# Mutating a nanobody against a myxococcal ferredoxin-type protein

The surface covered by this nanobody mixed acidic side chains with prolines, small hydrophobic patches and a few basic residues, mostly on loops and helices. It belonged to a 2Fe-2S ferredoxin-type domain-containing protein from Myxococcota.

Target sequence: MPTVTFESADGSIKKTVDAPKGGSLADLCDDHEAPIPFSCRSASCATCHIEVLEGAEALLPPEDEELDVLEAIDAAPPRFRLACCAKMKAGAATVRVRAQNDY

Starting nanobody: QVQLQESGGGLVQPGGSLRLSCIASGRTSDIIIMGWFRQVPGKERTFVSGIFWDDGSTYYVNSVKGRFTISRDRAKNTVYLQMNSLKPEDTAVYYCAAMLRGEYEDYWGQGTQVTVSS

Predicted starting complex, target first:
């Protein structure tokens, strides 16, 4: 079963959700109250900055807007992504990510 | 563990081309993504390009799009960076990087110097 685990920045909160059809990490966070903070949700800020702990290959490649924001904060894919931009590939296995910011 | 070895750096005139290679050895069956970074003295390493090992999907920092091409040869466990239309601002030490399935740490090569100068 494809799953995504979302971890809070200090690691004290972890949410594992089933993602049988993959899809947007932002939508999964909203549906399951995962501990990833969001602000702009449009690749114009870095609030949803995450570290990919497992399954980086199961996410679609970052697009230009995401890469620009990551470069501006000196973060690099594929280890670091923006949760508002990240989408799971169809048939993805297991993804685990950790927030880099707190609410 | 994997070991990464870069090659192909050198001195080239503006507008010239170089092709970098990076050979991986060790636990190469676990490689999921490889890429290139570069570092200018006094600054942090910055992302250049990446390639997904399985399906070959690629992505590039905007400053190199249209000039650099990443590719891989899975049979040789090698990733390449074809650098065309080189500019003085491309001068840096170029590092190969690999991410392995199930590991938090990324693996890095020793770097190869690219110098673009008249």
């Amino acid at each position: 079963m494809p799953t995504v685990t979302f971890e809070s920045a200090d690691g004290s909160i972890k949410k594992t959700v089933d993602a049988p059809k993959g899809g947007s990490l932002a939508d999964l966070c909203d549906d399951h109250e995962a501990p990833i903070p969001f602000s702009c949700r449009s690749a114009s800020c870095a609030t949803c900055h995450i570290e990919v702990l497992e399954g980086a290959e199961a996410l679609l490649p970052p697009e230009d807007e995401e890469l620009d924001v990551l470069e501006a904060i000196d973060a690099a894919p594929p280890r670091f992504r923006l949760a508002c931009c990240a989408k799971m590939k169809a048939g993805a296995a297991t993804v685990r990510v950790r927030a880099q910011n707190d609410y | 563990q994997v070991q990464l070895q870069e090659s192909g750096g050198g001195l080239v005139q503006p507008g010239g081309s170089l092709r970098l290679s990076c050979i991986a050895s060790g636990r190469t069956s676990d490689i999921i993504i490889m890429g290139w970074f570069r570092q200018v003295p006094g600054k942090e390493r910055t992302f250049v390009s990446g390639i997904f090992w399985d399906d070959g999907s690629t992505y590039y920092v905007n400053s190199v799009k249209g000039r650099f091409t990443i590719s891989r040869d899975r049979a040789k466990n090698t990733v390449y960076l074809q650098m065309n239309s080189l500019k003085p601002e491309d001068t840096a030490v170029y590092y190969c990087a690999a991410m392995l399935r199930g590991e938090y740490e990324d693996y890095w090569g020793q770097g190869t110097q690219v110098t673009v100068s008249s």

All structures and binding outcomes here were computed by a model, not measured. Residues are numbered sequentially along each chain, without an antibody numbering scheme.

At the start, the nanobody's CDR1 lay against the target's Ala56, Glu57 and Pro78. CDR2 covered Pro61, Pro62 and Pro77, while CDR3 reached Leu53 and Arg79. Each variant was built on, and compared with, the best design so far, called the incumbent.

## R101F and E103F

Together, R101F and E103F in CDR3 were predicted to diminish binding. The binder's Arg101 had formed a salt bridge with the target's Glu57, which phenylalanine only brushed. Binder Glu103 had grazed target Arg79, and its replacement found no stable partner. Losing the charge pair was a plausible cause, though the two mutations were not separated.

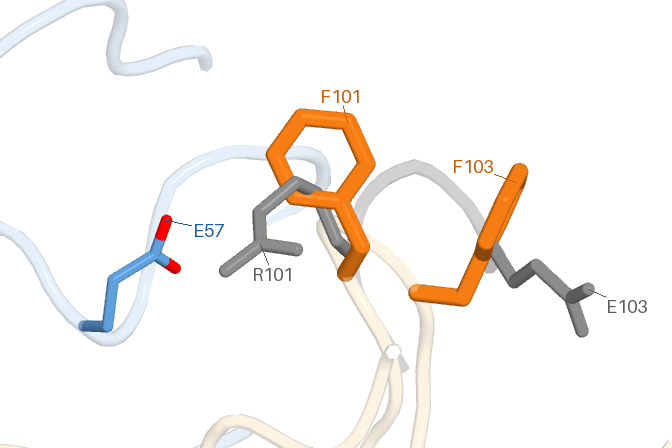
R101F and E103F near the target's Glu57, with old side chains in gray, new ones in orange and target residues in blue. Throughout, dashed lines are the polar contacts of just the one model drawn; a bond that most other predictions lack is treated as absent in the text.

## I33F

With I33F in CDR1, computed binding went down. Isoleucine had rested on the target's Ala56 and Pro78, whereas phenylalanine kept only Pro78. The binder's Phe52 gained Pro78 but left Pro61 and Lys89, and its Met99 left Ala56. The large ring seemed to have disturbed its neighbours' packing.

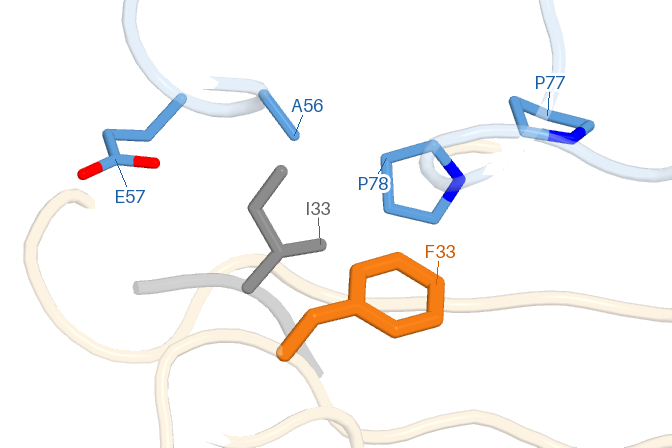
I33F beside the target's Ala56, Glu57, Pro77 and Pro78.

## I32Y

Predicted affinity decreased sharply with I32Y, also in CDR1. Isoleucine had leaned against the target's Glu57, but with tyrosine the model could not place the nanobody reliably. The position may have lacked room for an aromatic ring.

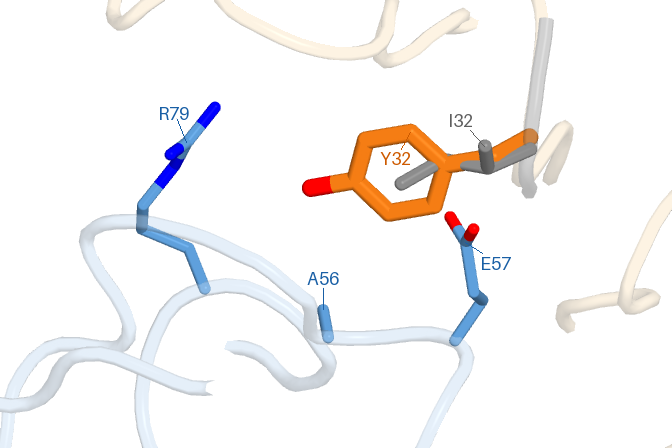
I32Y with the target's Ala56, Glu57 and Arg79.

## F52L and S57R

The modelled interface deteriorated severely when CDR2 received F52L and S57R. The binder's Phe52 had spanned the target's Glu57, Pro61 and Lys89, while its Ser57 just reached Pro61. No dependable binding mode emerged. Shrinking the ring or adding a long cation near target Lys89 could each have contributed.

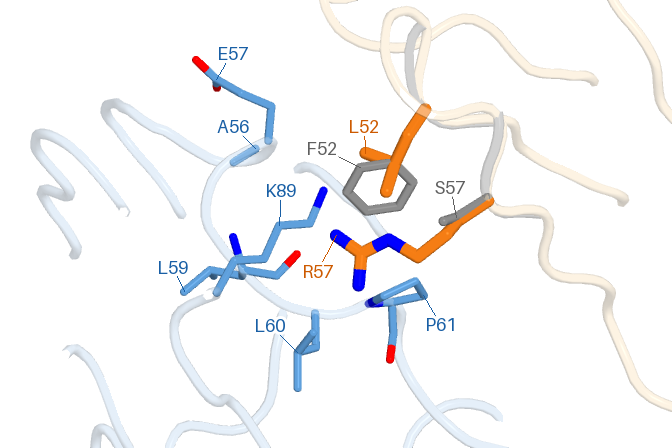
F52L and S57R, laid onto the earlier design's pose, with the target's Ala56, Glu57, Leu59, Leu60, Pro61 and Lys89.

## D106G

D106G in CDR3 left computed binding about level, so the incumbent stayed. Aspartate had formed a salt bridge with the target's Arg79, which glycine hardly contacted. The contacts did not explain why this loss cost so little.

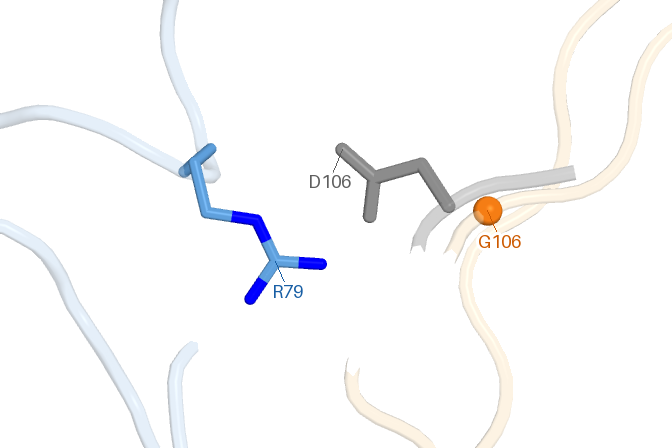
D106G next to the target's Arg79.

## I33E and D106S

Combining I33E with D106S was predicted to diminish binding greatly. The binder gave up both its isoleucine against the target's Ala56 and Pro78 and its aspartate paired with Arg79, and its placement became uncertain. Since glycine at 106 had been tolerated, suspicion fell on binder Glu33, a negative charge on a nonpolar patch beside the target's acidic Glu57.

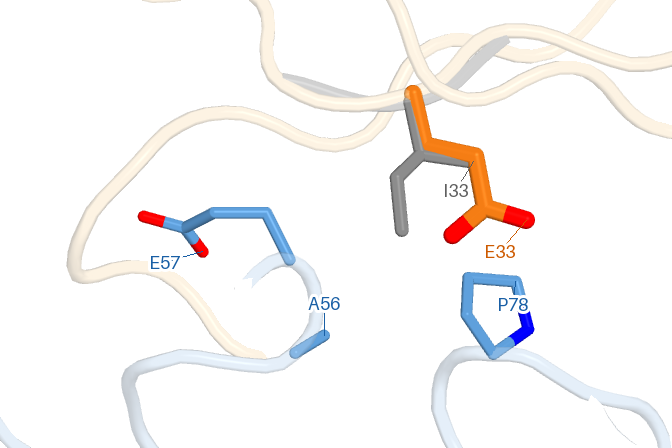
I33E, superimposed on the earlier design's pose, with the target's Ala56, Glu57 and Pro78.

## M99A

Predicted affinity decreased with M99A in CDR3. Methionine had stretched across the target's Ala56, Pro78 and Arg79, while alanine made no lasting contact. A long, flexible, nonpolar side chain apparently filled this space in a way that a methyl group could not.

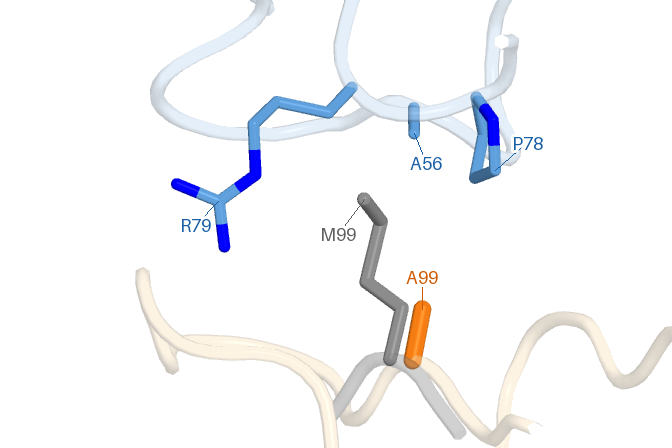
M99A with the target's Ala56, Pro78 and Arg79.

## I32V and E103Y

Computed binding went up with I32V and E103Y, and this variant became the incumbent. Valine kept the packing against the target's Glu57, which the binder's Ile33 now joined. Tyr103 in the binder had no consistent partner, where glutamate had skimmed target Arg79. A closer CDR1 fit or one less negative charge facing an acidic target might have helped, but neither mutation was tested alone.

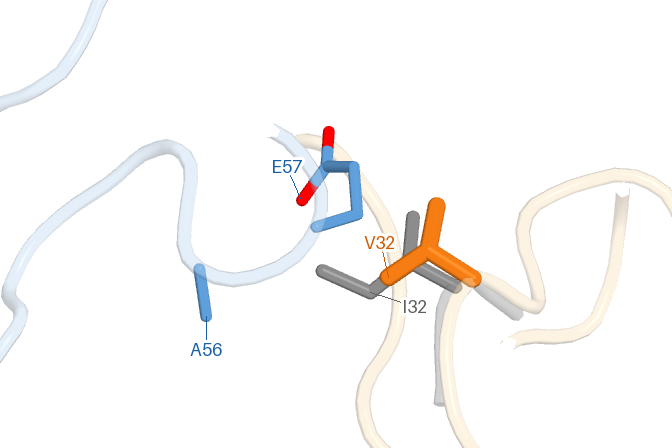
I32V beside the target's Ala56 and Glu57.

## Y104G

The modelled interface improved with Y104G in CDR3, which was carried forward. In the incumbent, Tyr104 had hydrogen-bonded to the target's Glu51 and lain against Glu51, Leu53 and Arg79. Glycine retained only the backbone hydrogen bond to Arg79, but the binder's Tyr103 now settled onto Leu53. Removing one ring apparently let its neighbour take over, showing why a mutation must be judged across the whole loop.

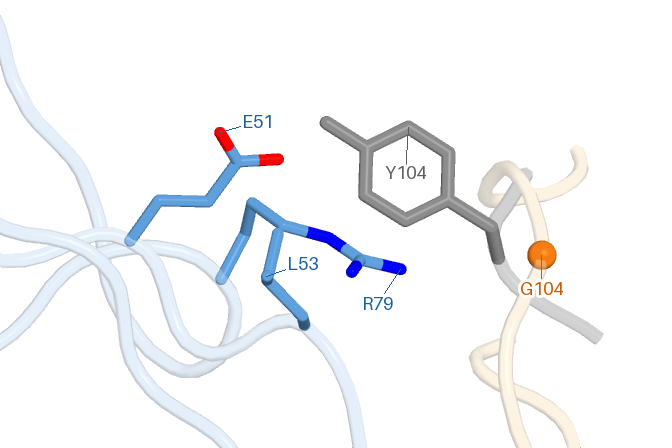
Y104G with the target's Glu51, Leu53 and Arg79.

## G104S

G104S was predicted to diminish binding. The backbone hydrogen bond to the target's Arg79 faded to a marginal contact, and the binder's Tyr103 lost Leu53. Glycine can adopt backbone angles that are difficult for other residues, and this arrangement of the loop may have relied on that freedom.

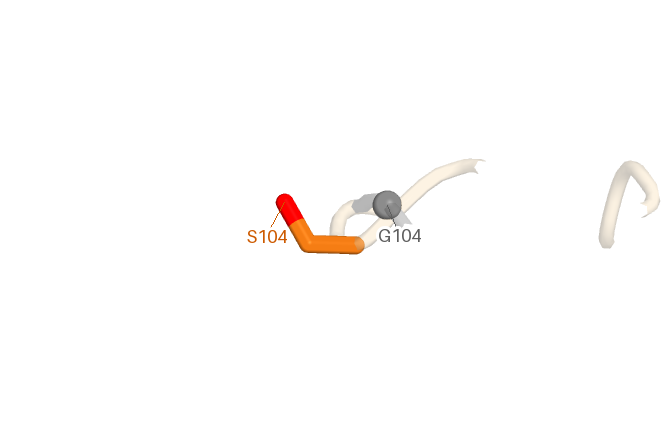
G104S, with no target residue close enough to be drawn.

## Y59H and R101L

Computed binding went down steeply with Y59H in CDR2 and R101L in CDR3. The binder's Tyr59 had covered the target's Pro61, Pro62 and Pro77, whereas its Arg101 by then only skirted Glu57. The variant had no trustworthy docked position. Aromatic faces pack well against prolines, so the smaller, more polar ring at 59 was the likelier, though unproven, cause.

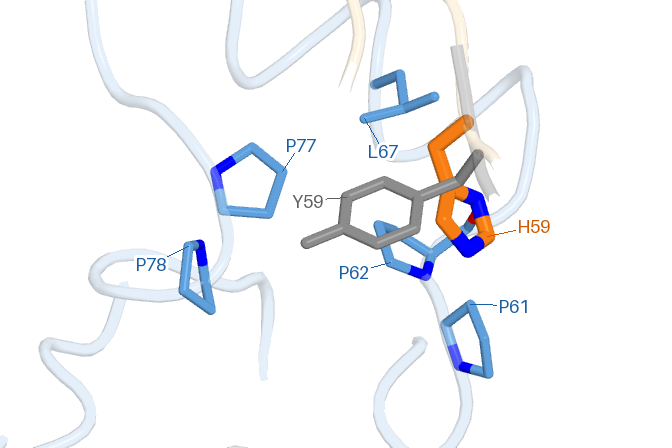
Y59H among the target's Pro61, Pro62, Leu67, Pro77 and Pro78.

## I33H and S57I

Predicted affinity increased with I33H in CDR1 and S57I in CDR2, making this the new incumbent. Binder Ile57 packed against the target's Pro61, which serine had only grazed. Histidine kept target Pro78 but gave up isoleucine's contacts with Ala56 and Glu57, and the binder's Asn62 lost a hydrogen bond to target Asp68. The added hydrophobic packing offered the readiest explanation, although histidine's share remained unknown.

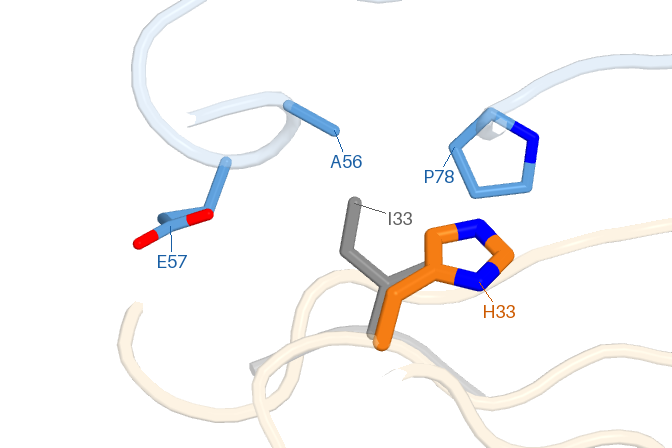
I33H near the target's Ala56, Glu57 and Pro78.

## F52D and Y103R

Under F52D and Y103R, the modelled interface deteriorated drastically. The binder's Phe52 had lain on the target's Glu57 and Pro61, and its Tyr103 on Leu53. With both rings replaced by charged groups, no convincing complex was found. Aspartate may have been repelled by target Glu57, and arginine by target Arg79 or Arg96.

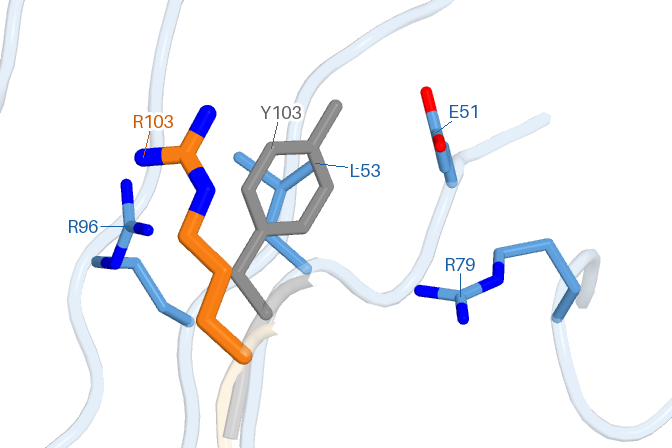
Y103R with the target's Glu51, Leu53, Arg79 and Arg96.

## Y103S and G104H

Predicted affinity hardly moved with Y103S and G104H, and the incumbent was retained. Tyrosine's packing on the target's Leu53 disappeared, but binder Ser103 took over the backbone hydrogen bond to Arg79, which His104 scarcely touched. The loop seemed able to hold this target arginine in more than one way.

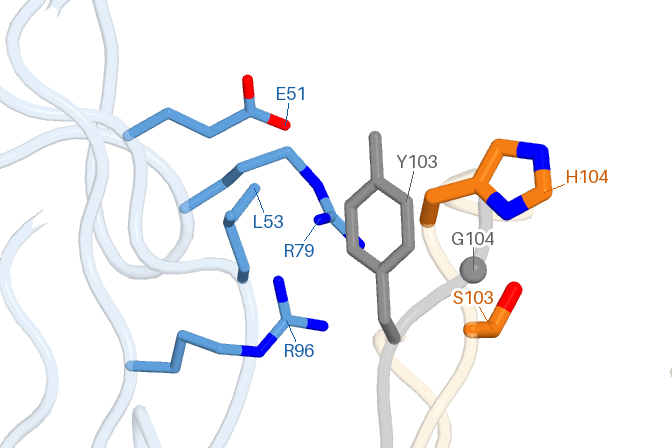
Y103S and G104H with the target's Glu51, Leu53, Arg79 and Arg96.

## F52L and G102S

Computed binding went down with F52L in CDR2 and G102S in CDR3. Phenylalanine's packing on the target's Glu57 and Pro61 gave way to glancing contacts with Leu59, Pro61 and Lys89. Binder position 102 was peripheral throughout, brushing target Leu53 and Glu54 as glycine and only Leu53 as serine. Leucine probably could not match the ring's broad face, though serine might also have restricted CDR3.

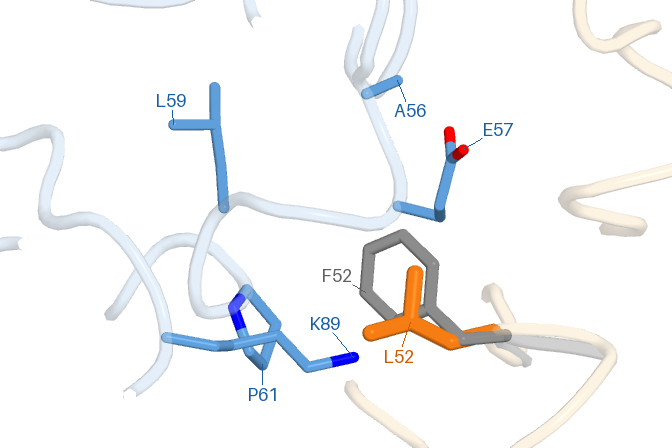
F52L with the target's Ala56, Glu57, Leu59, Pro61 and Lys89.

## D106A

D106A was predicted to diminish binding. The salt bridge to the target's Arg79 vanished, and the binder's Tyr103 came off Leu53. Glycine had been tolerated here in the starting design, so either the remodelled loop depended more on the aspartate, or alanine was less accommodating than glycine.

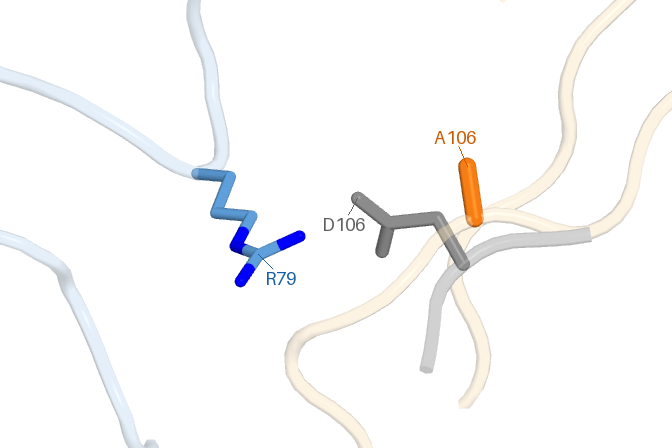
D106A beside the target's Arg79.

## The final design

The best design overall carried I32V, I33H, S57I, E103Y and Y104G. Its predicted binding was far better than that of the starting nanobody, and its interface was modelled with confidence.

Final nanobody: QVQLQESGGGLVQPGGSLRLSCIASGRTSDIVHMGWFRQVPGKERTFVSGIFWDDGITYYVNSVKGRFTISRDRAKNTVYLQMNSLKPEDTAVYYCAAMLRGYGEDYWGQGTQVTVSS

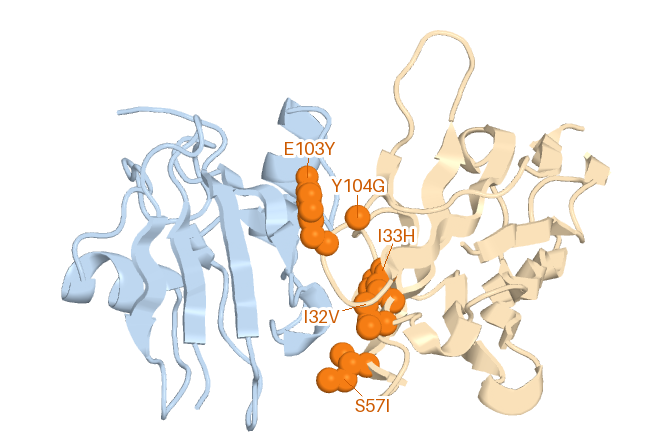
The whole final complex, with the target in pale blue, the binder in pale orange and side chains that differ from the start as orange spheres.

## What this target wants from a binder

The predictions favored broad, largely nonpolar cover for the target's prolines. Binder Phe52, Ile57 and Tyr59 met at Pro61, with Tyr59 extending to Pro62 and Pro77, while the long Met99 spanned Ala56, Pro78 and Arg79. In CDR1, they favored a compact valine at 32 against target Glu57 and accepted histidine at 33 against Pro78.

Around the target's Arg79, the preferred CDR3 offered a backbone hydrogen bond from Gly104 and a salt bridge from Asp106, with Tyr103 on target Leu53, although serine at 103 with histidine at 104 did about as well. Binder Asp55 and Lys65 paired with target Lys89 and Asp64, and framework Phe37 and Phe47 covered Ala76, Leu67 and Pro77, but these positions were never mutated.

The predictions argued against tyrosine at binder position 32, phenylalanine at 33, alanine at 99 and, in the remodelled CDR3, serine at 104 or alanine at 106. Less directly, since the evidence came from paired mutations, they discouraged acidic residues at 33 or 52 and smaller replacements for the rings at 52 and 59.